The starting design is a 117-residue nanobody (VHH) modelled against an HTH araC/xylS-type domain-containing protein from Spirochaetota.

Target sequence: MEYWVGFKGAHFELLRERGFLNPQQPFVEIGLQNDILDLYSEILEEVRDQKPLYQIVASAKILSLIAEINACARRRAQTSHAAQIVESAKFIMAEKIYGDIDISSIASQLGISVSRLNEIFKTYTSMTPYQYYIHIKIHAAKNLLEQGDLSVKEVAYRLGFEDQYHFSRLFKQKTGIAPSQWRAFMYE

Starting nanobody: QVQLQESGGGLVQPGGSLRLSCAASGSISSINNMGWYRQAPGKQREPVAISLSSGRTGYAEPVKGRFTISRDNAQNKVYLQMNSLKPEDTAVYYCWLNEVNKFELSWGQGTQVTVSS

Structure prediction before any mutation:
């Protein structure tokens, strides 16, 4: 399904000058946007009804349509960029799951401040970066405990905890069950 | 901010059944674990059953095969079906909840289960 509208005149030049019309990037992906579809339908209605001064009203709505398309594309690009940073941060943490991390180092590597990393990470995951790191370590700990090859102490040290009692407390806080009880509790 | 309300406890004869219910209210993360602990007279509180947010369940050895935990994620409720009850199951049963973005468990006030002739 394809919708189209054509336009010309002085407004075209203004839009090109301000970068809203770029012949080098003639396509944008904005998904299905009801506001944009509604505006398109209003333009069609103006052209169909042809009330006095309809050309001026339609021209104004076409400018609004182009502005909305560009604003939507910019918002989606910014959201995609922040999501990419969050996914990159998750990847770095996963690579270091058997060690430790420095949030300042991760933020620096991704070209943003610690404050900004915390903000976007919480927006996309509902957790701070450190909370997420503990979450993935606890998930890995469940699998290691279930395999049965390692003691609780060995699992804690393998995952980079220097203190097995700190590990045990965090594990119980996150799962409700001490690590020493986990294998028996989850055995079917 | 999370509040837990247990119900369904009571007195039952050995071999009988009870169904405990726990409703969670307040501002709750959609990703959470829920479960049951119990505390018998003169003993420390011990875990009974867990229902993970993933759908996995687990049970303490003394209750395996007799107790079944289930949950209603839409209503943030967890249930404990207790069958073939024994006098050693007599305890105060506590519901608990943990949210993925928190490090502390939320606890209910407990419900008494008494198994005796």
């Amino acid at each position: 399904m394809e919708y189209w509208v054509g336009f010309k005149g002085a407004h075209f030049e203004l839009l090109r000058e301000r970068g809203f019309l770029n012949p080098q990037q003639p396509f944008v992906e904005i998904g299905l946007q009801n506001d944009i579809l509604d505006l398109y339908s209003e333009i069609l209605e103006e052209v169909r009804d042809q009330k006095p001064l309809y050309q001026i009203v339609a021209s104004a709505k076409i400018l609004s349509l182009i502005a909305e398309i560009n604003a939507c594309a910019r918002r989606r690009a910014q959201t995609s960029h922040a999501a990419q940073i969050v996914e990159s941060a998750k990847f770095i943490m996963a690579e270091k799951i058997y060690g430790d991390i420095d949030i300042s180092s991760i933020a620096s590597q991704l070209g943003i401040s610690v404050s900004r990393l915390n903000e976007i990470f919480k927006t996309y995951t509902s957790m701070t970066p450190y909370q997420y790191y503990i979450h993935i370590k606890i998930h890995a700990a469940k699998n290691l405990l279930e395999q049965g090859d390692l003691s609780v102490k060995e699992v804690a040290y393998r995952l980079g905890f220097e203190d097995q009692y700190h590990f045990s407390r965090l594990f119980k806080q996150k799962t409700g069950i001490a690590p020493s009880q986990w294998r028996a509790f989850m055995y079917e | 901010q999370v509040q837990l309300q247990e119900s369904g406890g009571g007195l039952v004869q050995p071999g009988g059944s009870l169904r405990l219910s726990c409703a969670a209210s307040g501002s709750i993360s959609s990703i959470n674990n829920m479960g049951w602990y119990r505390q018998a007279p003169g003993k420390q509180r011990e875990p009974v059953a867990i229902s993970l947010s993933s759908g996995r369940t687990g049970y303490a050895e003394p209750v395996k095969g007799r107790f079944t935990i289930s949950r209603d994620n839409a209503q943030n409720k967890v249930y404990l079906q207790m069958n073939s009850l024994k006098p050693e199951d007599t305890a105060v049963y506590y519901c608990w909840l943990n949210e993925v973005n928190k490090f502390e468990l939320s606890w209910g006030q407990g419900t008494q289960v008494t198994v005796s002739s």

All structures and binding outcomes here are computed, and none is measured. Residues are numbered sequentially along each chain, without an antibody numbering scheme.

The nanobody sits on a largely helical surface. Its CDR3 lies against target M127, Q131, I134, H135 and L170 and forms hydrogen bonds with target Q173 and K174. CDR2 and nearby framework residues cover target I177, W182, F185 and M186, while binder R56 forms a salt bridge with target E146. Each mutant is compared with its parent sequence, the best design up to that point, and every substitution is in the binder.

Given R56K, the mutant is expected to fall short of the parent sequence in binding the target. The CDR2 arginine pairs with target E146 and rests against M186, whereas the lysine mutant has no reliably predicted pose. Because the charge is retained, the reach or hydrogen-bonding geometry of arginine may be what matters.

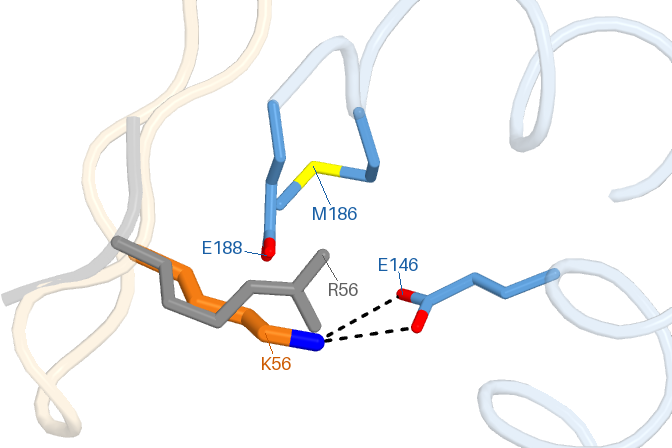
R56K near target E146, M186 and E188, with the old side chain in gray, the new one in orange and target residues in blue. The close-ups each come from a single predicted structure, whose polar contacts are dashed; the discussion ignores those that don't recur across predictions.

I50L/N98L/N101D makes the nanobody a far worse binder in the prediction. In the parent, CDR2 residue I50 lies against target I177 and F185. In CDR3, N98 hydrogen-bonds to the backbone of target Q173, and N101 only grazes the surface. Leucine cannot make the side-chain bond of N98, a plausible cost, but the mutant's placement is uncertain and the three effects cannot be separated.

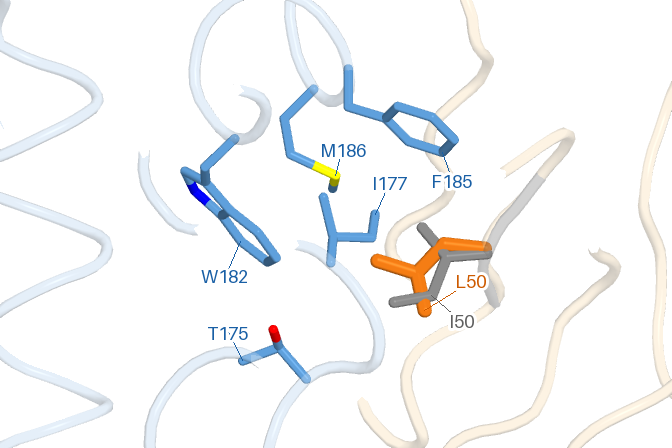
I50L overlaid on the parent's pose, with target I177, W182 and F185.

The S30I/N101P/F103I mutant may well bind far less tightly than the parent sequence, as modelled. S30 in CDR1 has no steady contact, but F103 in CDR3 nestles against target Q131, I134, L170 and K174. Losing that ring while constraining the loop with proline could disturb CDR3, although no dependable pose confirms this.

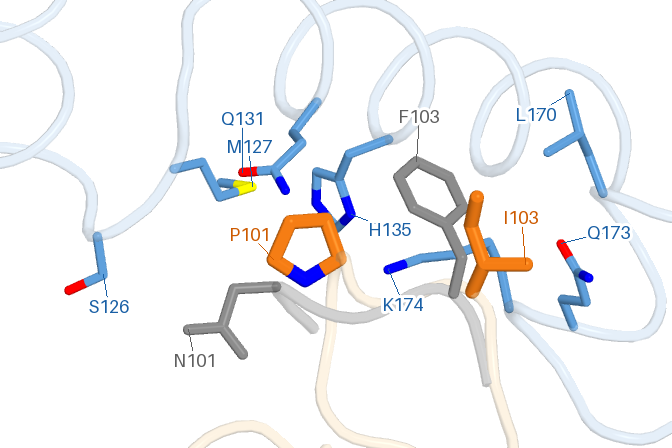
F103I and N101P overlaid on the parent's pose, with target M127, Q131, L170 and K174.

Carrying F103I alone, the modelled complex appears less stable than that of the parent sequence. No clear binding mode emerges, but in this background the smaller, branched isoleucine may not replace the ring's packing against target I134 and L170. The milder loss suggests that S30I, N101P or both add to the preceding mutant's penalty.

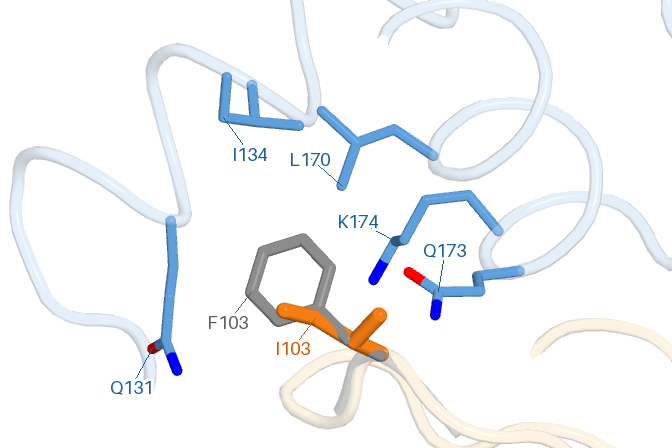
F103I superimposed on the parent complex, beside target Q131, I134, L170 and K174.

With N101G, predicted affinity is lower than that of the parent sequence. N101 only brushes target S126, M127, Q131 and K174, and the mutant cannot be placed with confidence, so contacts do not explain the loss. Glycine may make CDR3 too flexible.

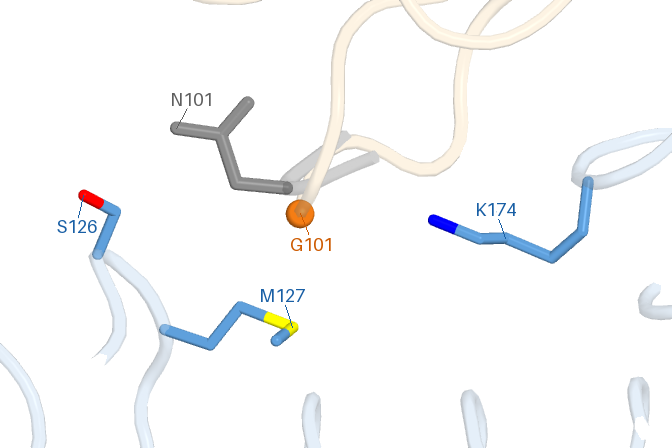
N101G superimposed on the parent complex, beside target S126, M127 and K174.

N101S/F103I/L105E appears detrimental to predicted binding. It repeats F103I, already unfavorable on this parent, and puts a charge in place of CDR3 residue L105, which lightly touches target K172, Q173 and G176. The pose is unresolved, as are the contributions of serine and glutamate.

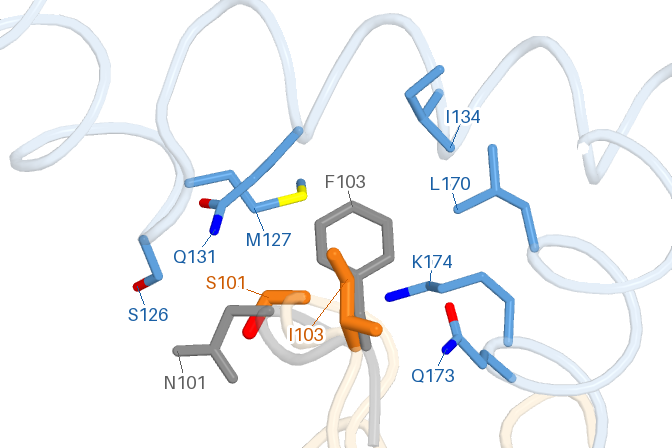
F103I and N101S overlaid on the parent's pose, with target S126, M127, I134 and L170.

Given G58V, the mutant is expected to fall far short of the parent sequence in binding. This CDR2 glycine skims target F185 and M186, and its neighbor Y59 forms a backbone-to-backbone hydrogen bond with target F185. The mutant has no trustworthy pose, but valine may crowd this close approach or strain a backbone shape suited to glycine.

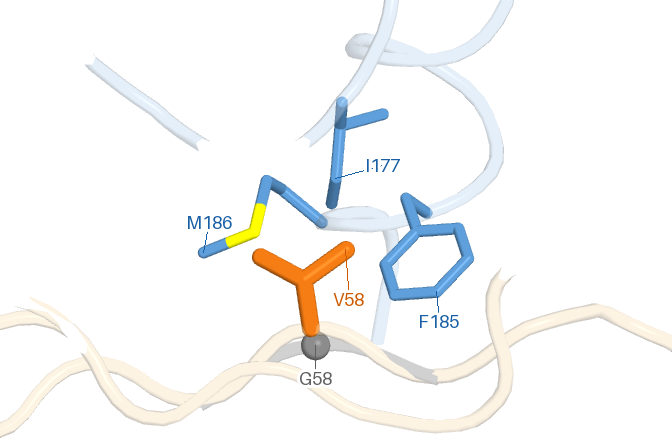
G58V overlaid on the parent's pose, with target I177, F185 and M186.

L105Y is predicted to make the nanobody bind worse. Leucine makes only glancing contact around target Q173, and the position of the tyrosine is uncertain. The larger ring may fit poorly, though the contacts offer no firm explanation.

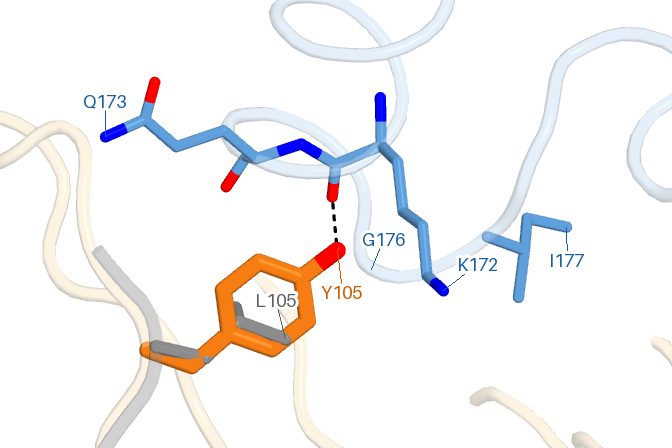
L105Y beside target K172, Q173, G176 and I177.

As modelled, the Y59D/V100N/N101F mutant may well bind much less tightly than the parent sequence. Binder V100 normally lies against target M127 and H135, packing that a polar asparagine would probably serve less well. Y59 bonds to the target through its backbone, so any effect of aspartate could be indirect. No reliable pose results, and no one substitution can be blamed.

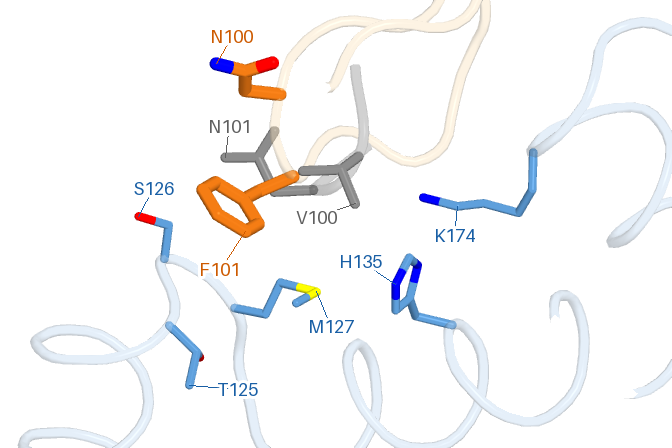
N101F and V100N superimposed on the parent complex, with target S126, M127, H135 and K174.

Carrying G58V/N98T/K102D, the computed complex appears far less stable than the parent's and has no well-defined arrangement. G58V is very costly by itself and could account for this. In addition, threonine may not reach the backbone of target Q173 as N98 does, and K102D reverses the charge of a residue whose backbone bonds to target K174.

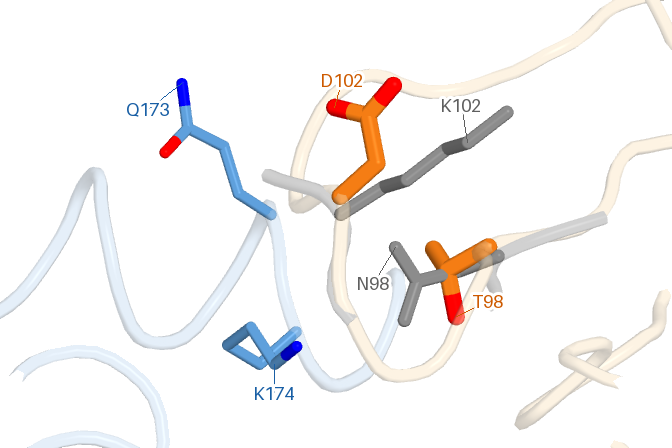
N98T and K102D overlaid on the parent's pose, with target Q173 and K174.

For N98T/F103I/L105R, predicted affinity is far lower than that of the parent sequence. All three original residues meet target Q173, and their replacements cannot be located reliably. The loss exceeds that of F103I alone, perhaps because the N98 hydrogen bond is disturbed or because arginine brings positive charge near target K172 and K174.

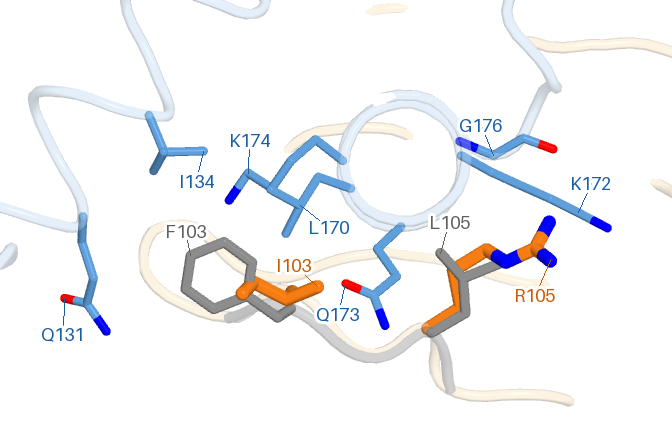
F103I and L105R superimposed on the parent complex, with target L170, K172, Q173 and K174.

F103W appears beneficial to predicted binding. Tryptophan keeps the packing against target I134, L170 and K174 but gives up the Q131 contact and the backbone hydrogen bond to Q173. Elsewhere, binder N33 moves its hydrogen bond from the backbone of target K174 to that of T175, and framework P47 gains contact with target Q181. The broader ring may cover this partly nonpolar patch better. This mutant becomes the parent sequence.

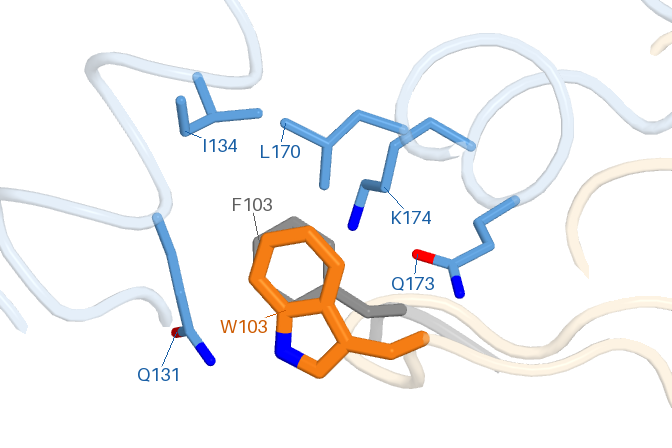
F103W among target Q131, I134, L170, Q173 and K174.

Given N33D/S54D/W103I, the mutant is expected to surpass the parent sequence in binding. In CDR1, D33 trades the hydrogen bond to target T175 for a salt bridge with target K142, while D54 in CDR2, like the serine before it, has no steady contact. I103 loses target I134 but packs against L170 and Q173 and bonds backbone to backbone with K174. Binder I50 also gains target W182, among other small packing changes. Since isoleucine at 103 is unfavorable in the starting background, the salt bridge is a likely, though not isolated, source of the gain. All three substitutions are carried forward.

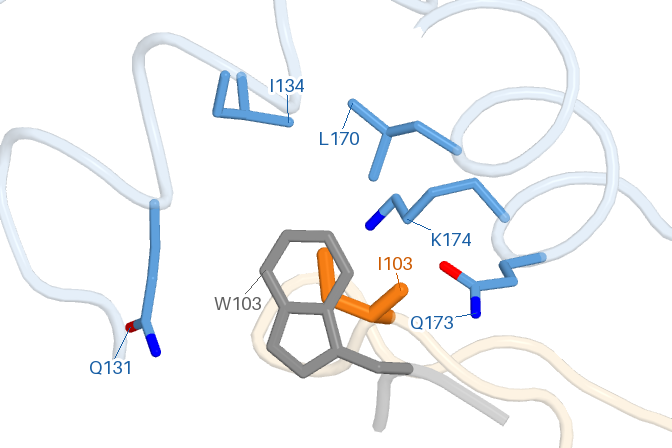
W103I among target I134, L170, Q173 and K174.

V100E/N101V/I103D makes predicted binding far worse, and the pose shifts. E100 loses valine's packing against target M127 and H135 and its backbone bond to K174. V101 loses the contacts that asparagine makes in this parent with target S126 and M127. D103 gains a salt bridge with target K174 but leaves L170, suggesting that a new charge pair does not repay the lost CDR3 packing.

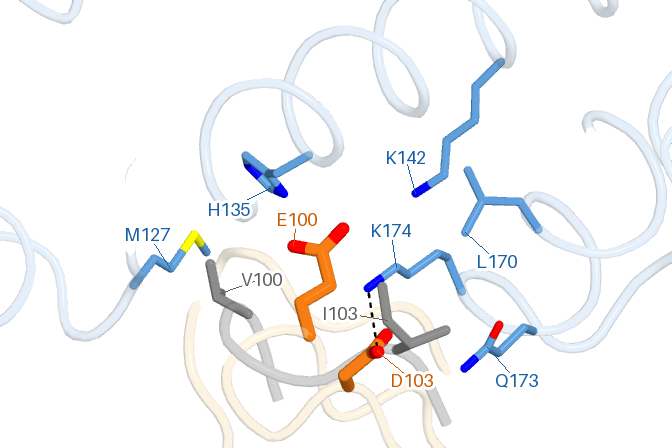
I103D and V100E with target M127, H135, K142, L170 and K174.

The S30I/N32D/I103W mutant may well bind more tightly than the parent sequence, according to the prediction. I30 gains a contact with target S126 that serine lacks, D32 stays marginal beside target H135, and the restored W103 spreads across target Y130, Q131, I134 and L170. Binder V100 loses target H135, and binder N101 its bond to target S126. The added packing may outweigh these losses, though the credit cannot be divided. This mutant becomes the parent sequence.

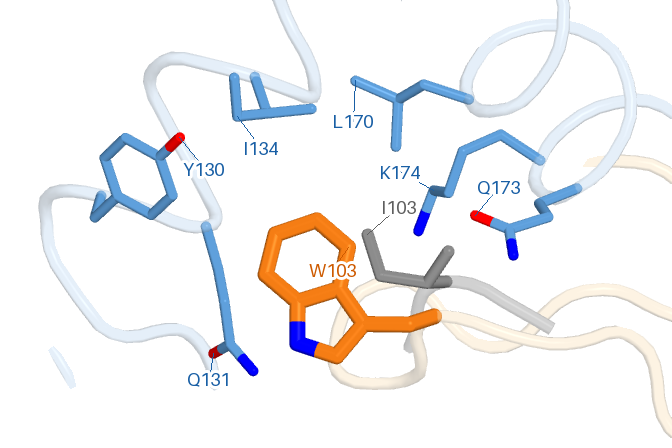
I103W among target Y130, Q131, I134 and L170.

Carrying L105E, the modelled complex appears far less stable than the parent's. Leucine now rests against target Q173, which glutamate hardly reaches. The pose shifts, and although binder D32 gains a salt bridge with target K142, binder I30, I50 and L52 lose contact with target S126, I177 and M186, respectively. Leucine may therefore help seat the whole nanobody.

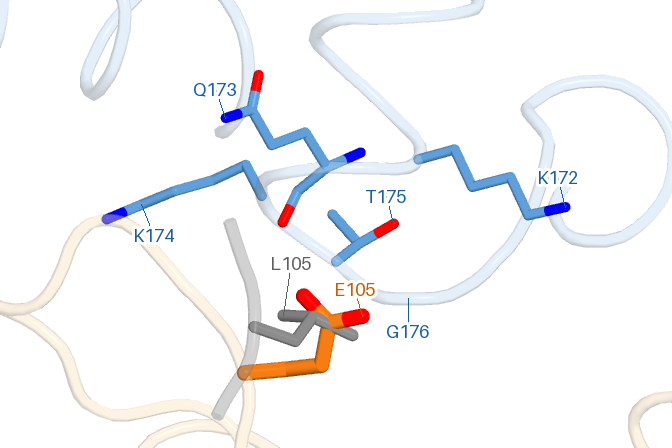
L105E beside target K172, Q173, K174 and G176.

With W103S, predicted affinity is about the same as that of the parent sequence, which is retained. Serine gives up the packing against target Y130, Q131, I134 and L170 and merely grazes Q173 and K174. The contacts do not explain this tolerance, but the altered CDR1 may make the interface less dependent on position 103.

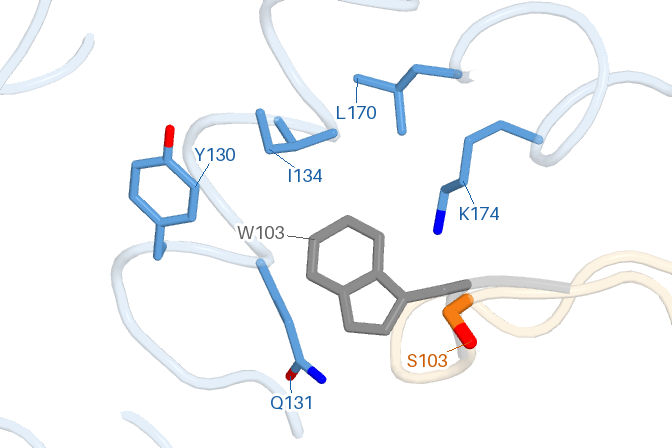
W103S among target Y130, Q131, I134, L170 and K174.

D32Q/R56Q/W103S appears strongly detrimental to predicted binding. Q32 gains packing against target H135 and S103 makes a backbone hydrogen bond to target Q173, but the tryptophan contacts disappear and Q56 loses the salt bridge with target E146. Because W103S alone changes little and R56K is unfavorable, R56Q is the likeliest cause, although D32Q or a combined effect is not excluded.

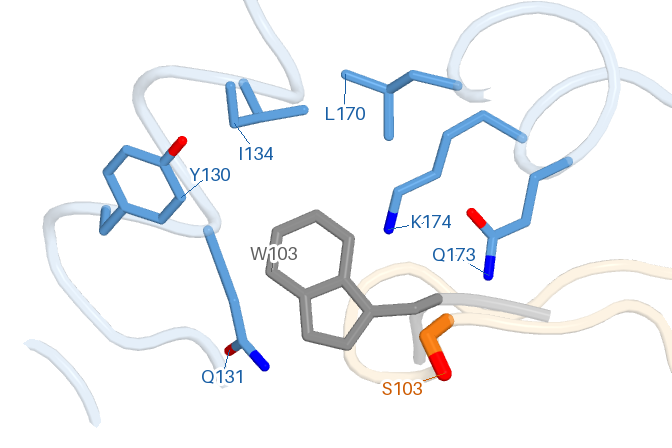
W103S with target Y130, I134, L170, Q173 and K174.

The best design overall carries S30I/N32D/N33D/S54D/F103W. It is predicted to bind far better than the starting nanobody, and its interface is modelled with confidence.

Final nanobody: QVQLQESGGGLVQPGGSLRLSCAASGSISIIDDMGWYRQAPGKQREPVAISLSDGRTGYAEPVKGRFTISRDNAQNKVYLQMNSLKPEDTAVYYCWLNEVNKWELSWGQGTQVTVSS

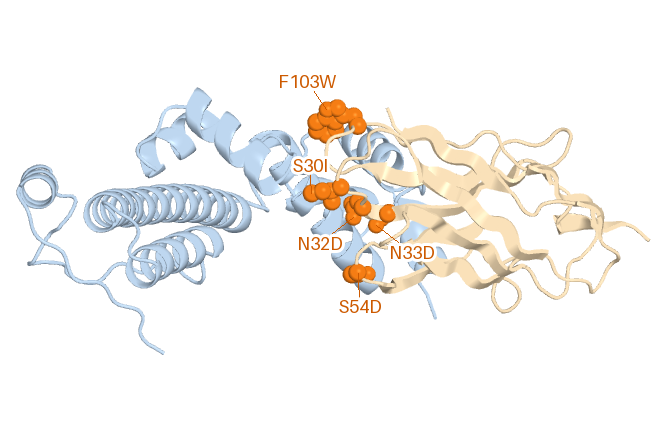
The whole final complex, with the target in pale blue, the binder in pale orange and side chains that differ from the start as orange spheres.

For this target, the predictions favor nonpolar packing supported by two salt bridges, from an aspartate at binder position 33 to target K142 and from an arginine at 56 to target E146. Binder P47, I50, L52 and A60 cover target I177, W182, F185 and M186, while binder Y37, Y59 and K64 hydrogen-bond to the target backbone. In CDR3, the favored arrangement keeps asparagines at 98 and 101, valine at 100 against target M127, leucine at 105 against target Q173, and backbone bonds from positions 100 and 102 to target K174. Tryptophan at 103 suits the patch around target I134 and L170, although serine does about as well in the final background. Isoleucine at 30 adds a contact with target S126, whereas binder D32 and D54 have no demonstrated role.

The predictions disfavor lysine at 56, valine in place of glycine at 58, glycine at 101, and tyrosine or glutamate at 105. They also argue against trading CDR3 packing for acidic side chains, even when a new salt bridge forms.